# Interface mutations in a nanobody designed against hexosaminidase

Hexosaminidase target sequence: MINTVPQIVPQPKSVNFMGRWFSFDGFSNMPCFLVRTFSIPKGSWTIEKVEKQGCGISIEEGKVKIWGNSNIAYATIIQLLMQKKDALPEIVIEESFRFSFRGYHLDIARGGVPTVSTFKDILNWLFLLKYNYFAIYLEDLFP

Starting nanobody (VHH), numbered sequentially along the chain: EVQLVESGGGLVQAGGSLRLSCVASGIDISNHVLAWYRQPPGNERDWVATIAGTLPLYADSVKGRFTVSRDNAKNTLYLQMNSLEPEDTATYYCWDLPHNIWGQGTLVTVSS

Backbone model:
């Protein structure tokens, strides 16, 4: 097992990495739209929503517990999945998000209008990176 | 003008390694969401890897073999490709999300 320290963006309030990564075969109960969007395999791992203050996740072998904002928790799980092949870390993450604004601006005036496929990719990246505001920048259309 | 220019492609034997570079001019790509895509011959463009801040993300087919990184001082995005397979043969493009700008591509050919 490679003991690479997991990366999470934006930086969480706390990260407690136990030093190991588990083999991952997929989730049995991840929401279908996330499975399709991010090509998450179906497998034996489960996600359990628990009551706990704040927002975060904890991962033990075969199970991920999530609390607080489910979209933020799912984004964190998927960030971890996309860093390392078929593996999830033993970890506890407490997120810092509460009432935060996190926006992204797309400048199509210089780079041109994205195709539908590219635009879908942009939106998926914004979800995964925990942006909650998206603006399309055009050149000034008013004098 | 704003440009992304890929380099480092070439012919390599299966099991070999290549390092691709994408140099940006006309914009500062520090802290941008940047990605590598590839287009195999006769196929559609596929996502390969993305870097956002310090977070690297990989398509399943390249995880453990490819490493995406950037050097903000050189305004450059990198893709280190190890353990190359014939299926990795493609034209590789870099992409800057904030400006939706693509480079012209660099061809990678992996022979058996």
């Amino acid at each position: 097992m490679i003991n690479t320290v997991p990366q999470i963006v934006p930086q969480p309030k706390s990260v407690n990495f136990m030093g190991r990564w588990f083999s991952f075969d997929g989730f049995s109960n991840m929401p279908c739209f996330l499975v399709r969007t991010f090509s998450i395999p179906k497998g034996s791992w489960t996600i359990e929503k628990v009551e706990k203050q704040g927002c975060g996740i904890s991962i033990e072998e075969g199970k991920v517990k999530i609390w607080g904002n489910s979209n933020i928790a799912y984004a964190t799980i998927i960030q971890l999945l996309m860093q390392k092949k078929d593996a999830l870390p033993e970890i506890v993450i407490e997120e810092s998000f509460r009432f935060s604004f996190r926006g992204y601006h797309l400048d199509i005036a210089r780079g041109g209008v994205p195709t539908v496929s590219t635009f879908k990719d942009i939106l998926n990246w914004l979800f995964l990176l925990k942006y909650n505001y998206f603006a399309i920048y055009l050149e000034d259309l008013f004098p | 003008e704003v440009q992304l220019v890929e380099s480092g492609g070439g012919l390599v034997q299966a099991g070999g390694s290549l390092r691709l570079s994408c140099v940006a001019s006309g914009i500062d790509i520090s802290n941008h969401v940047l990605a590598w895509y590839r287009q195999p011959p006769g196929n559609e463009r596929d996502w390969v890897a993305t870097i956002a801040g310090t977070l690297p993300l990989y398509a399943d087919s390249v995880k453990g073999r490819f490493t995406v990184s950037r050097d903000n001082a050189k305004n450059t995005l990198y893709l280190q490709m190890n353990s190359l397979e014939p299926e990795d043969t493609a034209t590789y493009y870099c992409w800057d999300l904030p400006h939706n700008i693509w480079g012209q591509g660099t061809l990678v050919t992996v022979s058996s």

All structures and binding effects described here are computed predictions, with no experimental measurement behind them.

## The CDR3 and CDR2 contact surfaces

Round 1 introduces L97K in CDR3, which is predicted to impair binding severely. Binder L97 lies against target strand residue Y104 and helix residues I122 and W125, whereas the lysine variant cannot be placed reliably. Burying a charge among these hydrophobic side chains is probably costly, and the starting design remains the running best.

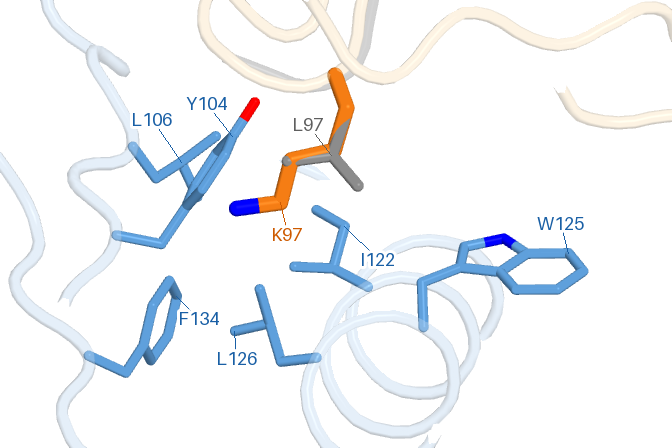
L97K overlaid on the earlier pose near target Y104, I122 and W125, with the old side chain gray, the new one orange and target residues blue. Here and below, any dashes link polar atoms that lie close in one sampled model; the description keeps to bonds found in a majority of the models.

In round 2, the CDR2 mutation G53E is predicted to improve binding. The glycine has no consistent partner, while the glutamate rests against target loop residue V9, presumably through its methylene groups. G53E is carried forward.

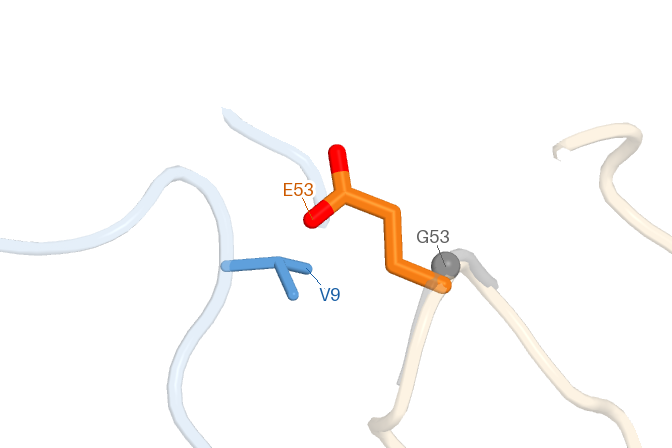
G53E beside target V9.

Round 3 pairs Y58M in CDR2 with N100V in CDR3, and predicted binding is greatly impaired. Binder Y58 forms a backbone-to-backbone hydrogen bond with target M82 and touches Q83; methionine only grazes M82. At binder position 100, valine keeps target P114 and adds L106 and I108, but loses a hydrogen bond to the G112 backbone. Either lost bond could matter, and neither mutation is kept.

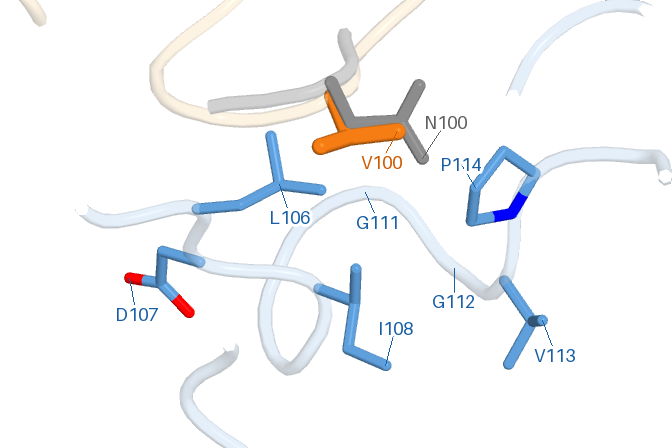
N100V among target L106, I108, G112 and P114.

Round 4 combines I27V in CDR1 with L57W in CDR2, a pair predicted to impair binding sharply. Binder position 27 gives up only a marginal contact with target R110. The tryptophan retains target W125 but trades M82 for Q79 and L129, and the hydrogen bonds from binder T54 and Y58 disappear. Its bulk may displace CDR2, although the mutations are not separated. Both are discarded.

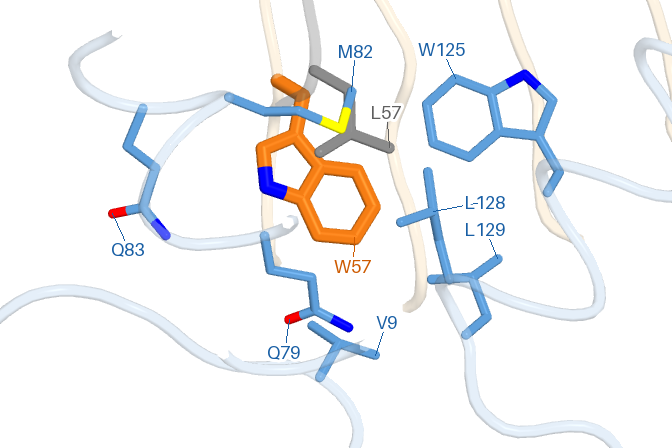
L57W with target Q79, M82, W125 and L129.

A52P, in CDR2, is predicted to impair binding heavily in round 5. The alanine sits against target L129, and with proline no dependable binding arrangement emerges. The ring may crowd this site or distort the loop backbone, so alanine stays.

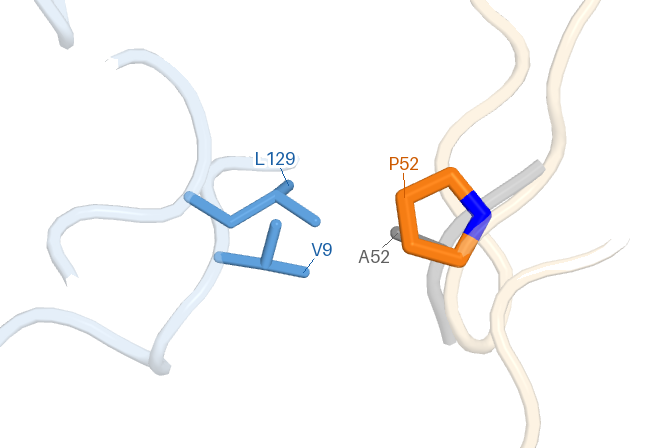
A52P near target V9 and L129.

Round 6 brings D28T in CDR1 and L57M in CDR2, which together are predicted to improve binding. Binder position 28 has no persistent target contact before or after. At position 57, leucine touches target M82 and W125, while methionine touches only M82 in this model. These contacts do not explain the gain. Both mutations join the running best.

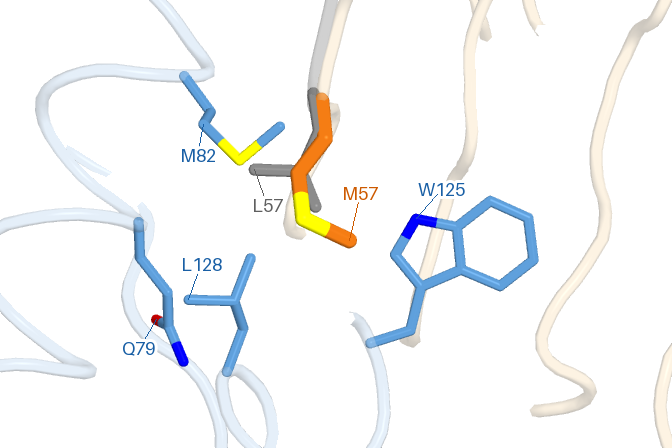
L57M near target Q79, M82 and W125.

In round 7, T50Y and L55M in CDR2 are predicted to impair binding strongly. Tyrosine still meets target W125, and methionine adds target I8 to the leucine's contacts with Q7, V9 and Q79. However, binder P56, P98 and N100 each lose an interaction, suggesting that accommodating the new side chains disturbs the wider interface. The pair is dropped.

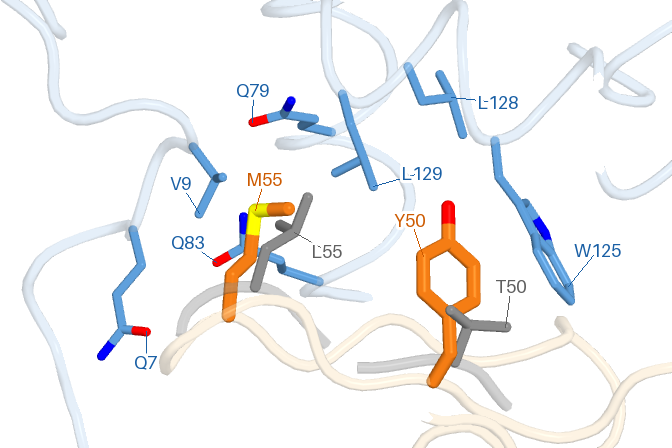
T50Y and L55M with target Q7, V9, Q79 and W125.

Round 8 tests P98Q in CDR3, leaving predicted binding essentially unchanged. A backbone-to-backbone hydrogen bond with target D107 gives way to a hydrogen bond with target loop residue Y131. Elsewhere, binder Y37 gains a hydrogen bond to target W125, while binder W95 loses target T118. The exchanges appear to balance, and the running best stays as it is.

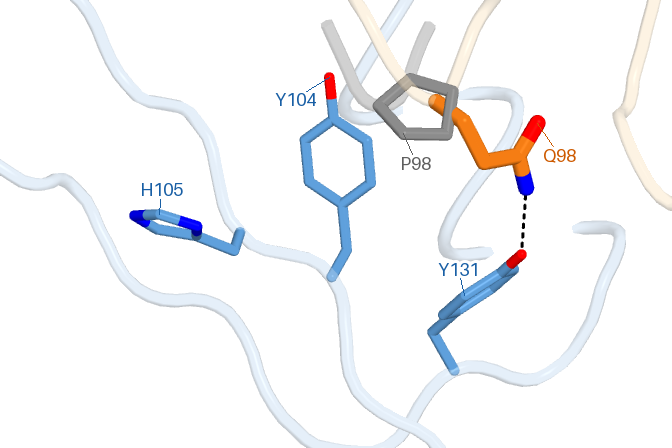
P98Q beside target Y104, H105 and Y131.

For A52M and L55Q, the CDR2 mutations of round 9, the prediction is greatly impaired binding. Binder position 52 leaves target L129 for V9 and P10. The glutamine loses target Q7 and Q79 and hydrogen-bonds to the Q11 backbone. The nanobody shifts, breaking the bond between its framework Y37 and target D121. Extra bulk at 52 or polarity at 55 could be responsible; neither mutation is retained.

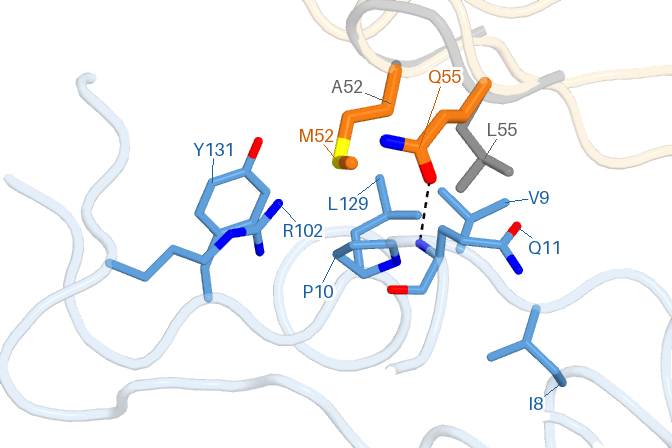
A52M and L55Q near target V9, P10, Q11 and L129, with the earlier binder overlaid on the new pose.

Round 10 combines P56T in CDR2 with P98Q and is predicted to improve binding. Binder P56 rests on target Q7 and Q83, whereas threonine only brushes M82 and Q83. Binder Q98 again bonds to target Y131, and binder L55 and M57 gain target Q83 and Q79, respectively. Because P98Q alone is neutral, P56T appears necessary for the gain, perhaps by letting its neighbors settle against the target helix. Both are carried forward.

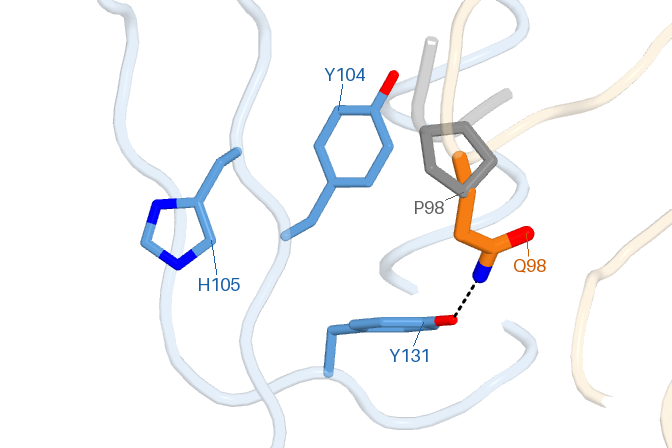
P98Q with target Y104, H105 and Y131.

## Around the target's Y104 strand and W125 helix

In round 11, N100W in CDR3 is predicted to impair binding severely. Binder N100 now lies against target L106 and I122, and the tryptophan variant has no reliable placement. An indole is probably too large for this space between strand and helix, and asparagine is retained.

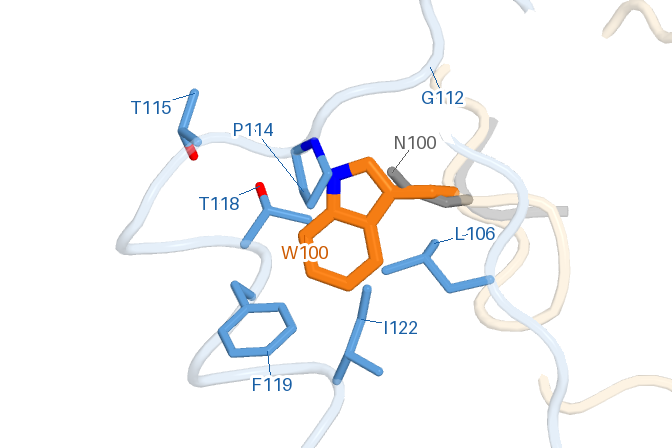
N100W overlaid on the earlier pose near target L106, P114 and I122.

Round 12 makes the adjacent CDR3 mutations L97A and Q98L, with a large predicted impairment of binding. Alanine preserves the backbone hydrogen bond to target Y104 but loses packing against Y104 and I122. Leucine at binder position 98 engages target Y104 and gives up the Y131 hydrogen bond. Either loss may contribute, and the pair is rejected.

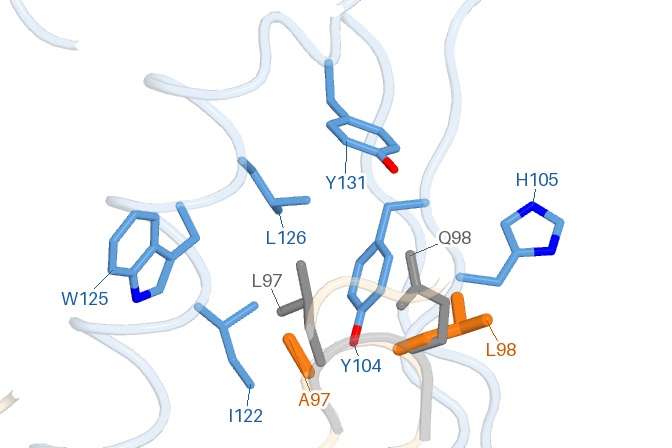
L97A and Q98L near target Y104, I122 and Y131.

The CDR2 pair T50A and A52L is predicted to impair binding sharply in round 13. Binder position 50 still touches target W125, and leucine at 52 reaches target V9 as well as L129. Meanwhile, binder E53 loses target V9 and binder M57 loses target Q79. Crowding at 52 would fit the proline and methionine results, though T50A may also contribute. Neither is kept.

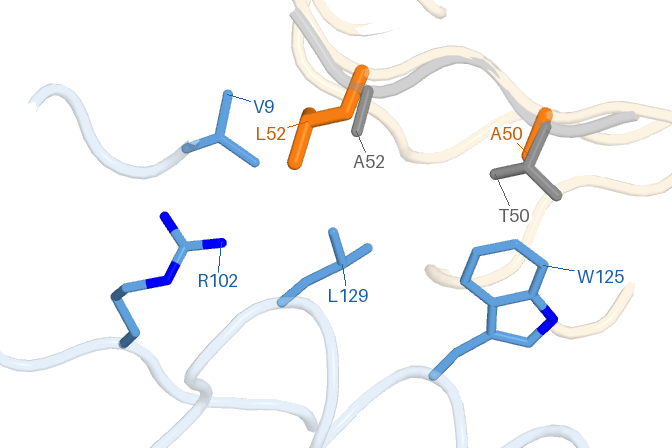
T50A and A52L with target V9, W125 and L129.

Round 14 introduces W95V in CDR3, and modelled binding is strongly impaired. The tryptophan spans target I122 and W125, while valine makes no lasting contact. Binder Y37 also loses its hydrogen bond to target W125. A new salt bridge between binder E53 and target R102 evidently cannot compensate, so W95 stays.

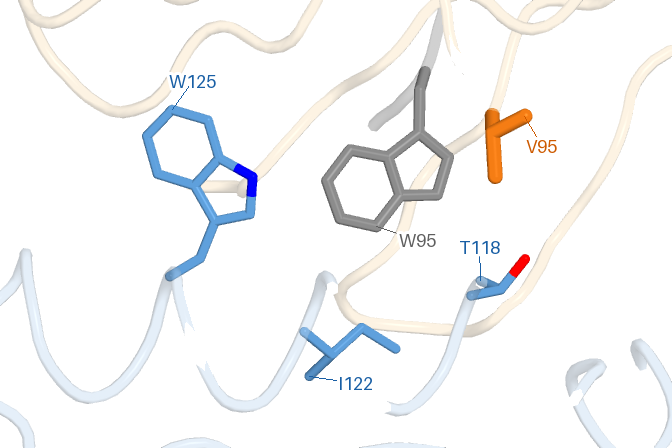
W95V facing target T118, I122 and W125.

W95H, in round 15, is also predicted to impair binding greatly. Histidine merely grazes target T118, and the hydrogen bonds from binder Y37 to target W125 and binder Q98 to target Y131 are lost. Together with valine, this suggests that the helix needs the broad hydrophobic face of an indole, which a smaller aromatic ring cannot supply. The running best is unchanged.

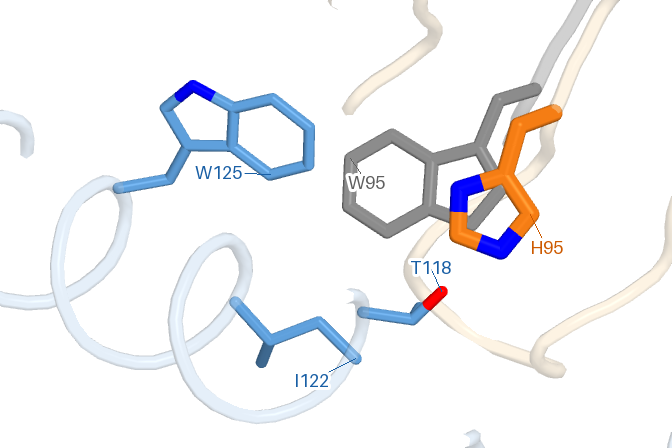
W95H facing target T118, I122 and W125.

## The target's N-terminal loop and the Y104 patch

Round 16 tests T54V in CDR2, which is predicted to impair binding. Valine resembles threonine in size and still touches target Q7, but cannot form the same hydrogen bond. The hydroxyl therefore seems useful, and threonine is kept.

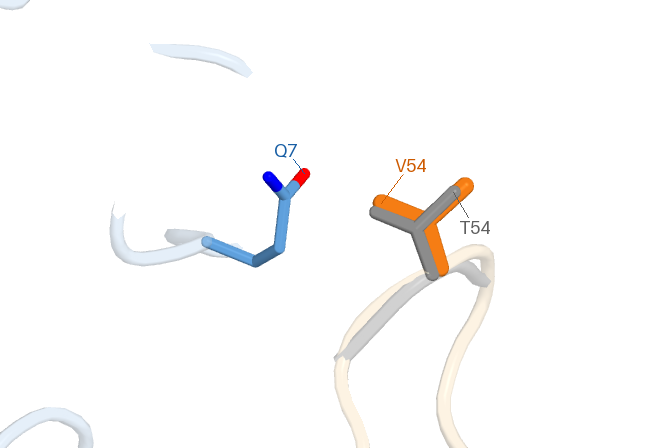
T54V beside target Q7.

In round 17, E53P in CDR2 and L97V in CDR3 are predicted to impair binding severely. Binder E53 contacts target V9 and binder L97 contacts target Y104 and I122, but the variant yields no trustworthy pose for comparison. Proline may strain CDR2, or valine may be too short for its patch. Both are discarded.

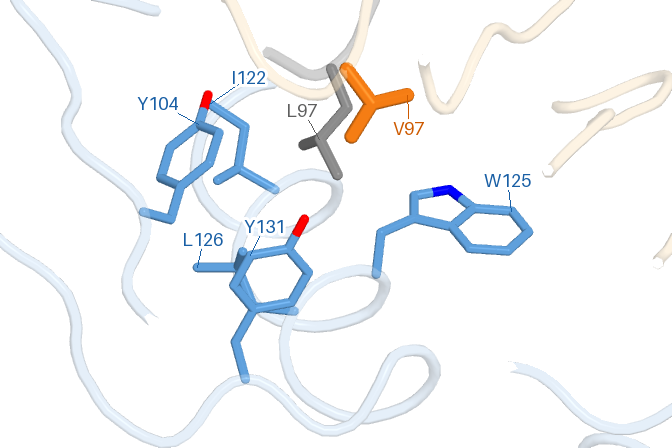
L97V near target Y104, I122 and W125.

Round 18 makes L97Q alone, and predicted binding is heavily impaired. Glutamine keeps the backbone bond to target Y104, still touches Y104 and I122, and adds W125. However, binder Y37 and Q98 lose their respective hydrogen bonds to target W125 and Y131. As with lysine, a polar group seems poorly suited to this hydrophobic patch, even when it reaches the same partners. Leucine remains.

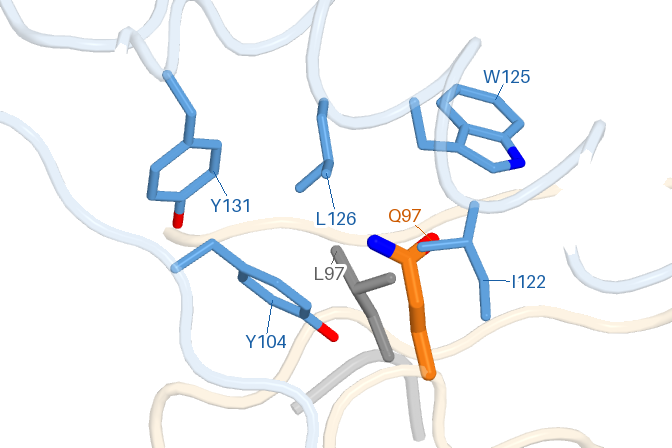
L97Q among target Y104, I122, W125 and Y131.

## The whole interface

The overall best is the round 10 design, carrying D28T, G53E, P56T, L57M and P98Q. Together these are predicted to improve binding greatly over the start, and the interface is modelled with confidence.

Final sequence: EVQLVESGGGLVQAGGSLRLSCVASGITISNHVLAWYRQPPGNERDWVATIAETLTMYADSVKGRFTVSRDNAKNTLYLQMNSLEPEDTATYYCWDLQHNIWGQGTLVTVSS

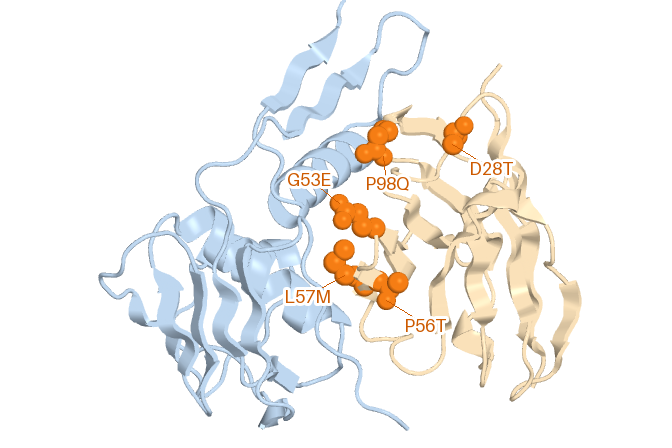
The final complex, with the target pale blue, the binder pale orange and side chains that differ from the start as orange spheres.

The predictions favor a hydrophobic CDR3 core, with the large aromatic W95 against target I122 and W125 and the aliphatic L97 against target Y104 and I122. Framework residues, never varied here, extend this surface: binder Y37 hydrogen-bonds to target D121 and W125, and binder W47 and K63 contact target M82.

In CDR2, the favored design has a small A52 beside target L129, E53 reaching target V9, and the T54 hydroxyl bonding to target Q7. Binder L55, M57 and the Y58 backbone engage the target helix around M82, with threonine preferred to proline at binder position 56. The evidence for positions 55 to 58 comes from paired mutations and is less certain.

The predictions argue against smaller residues at binder position 95, polar or charged ones at 97, tryptophan at 100, and proline or probably added bulk at 52. Extra contacts alone are a poor guide, since several variants gain them while losing hydrogen bonds elsewhere and are predicted to bind much less well.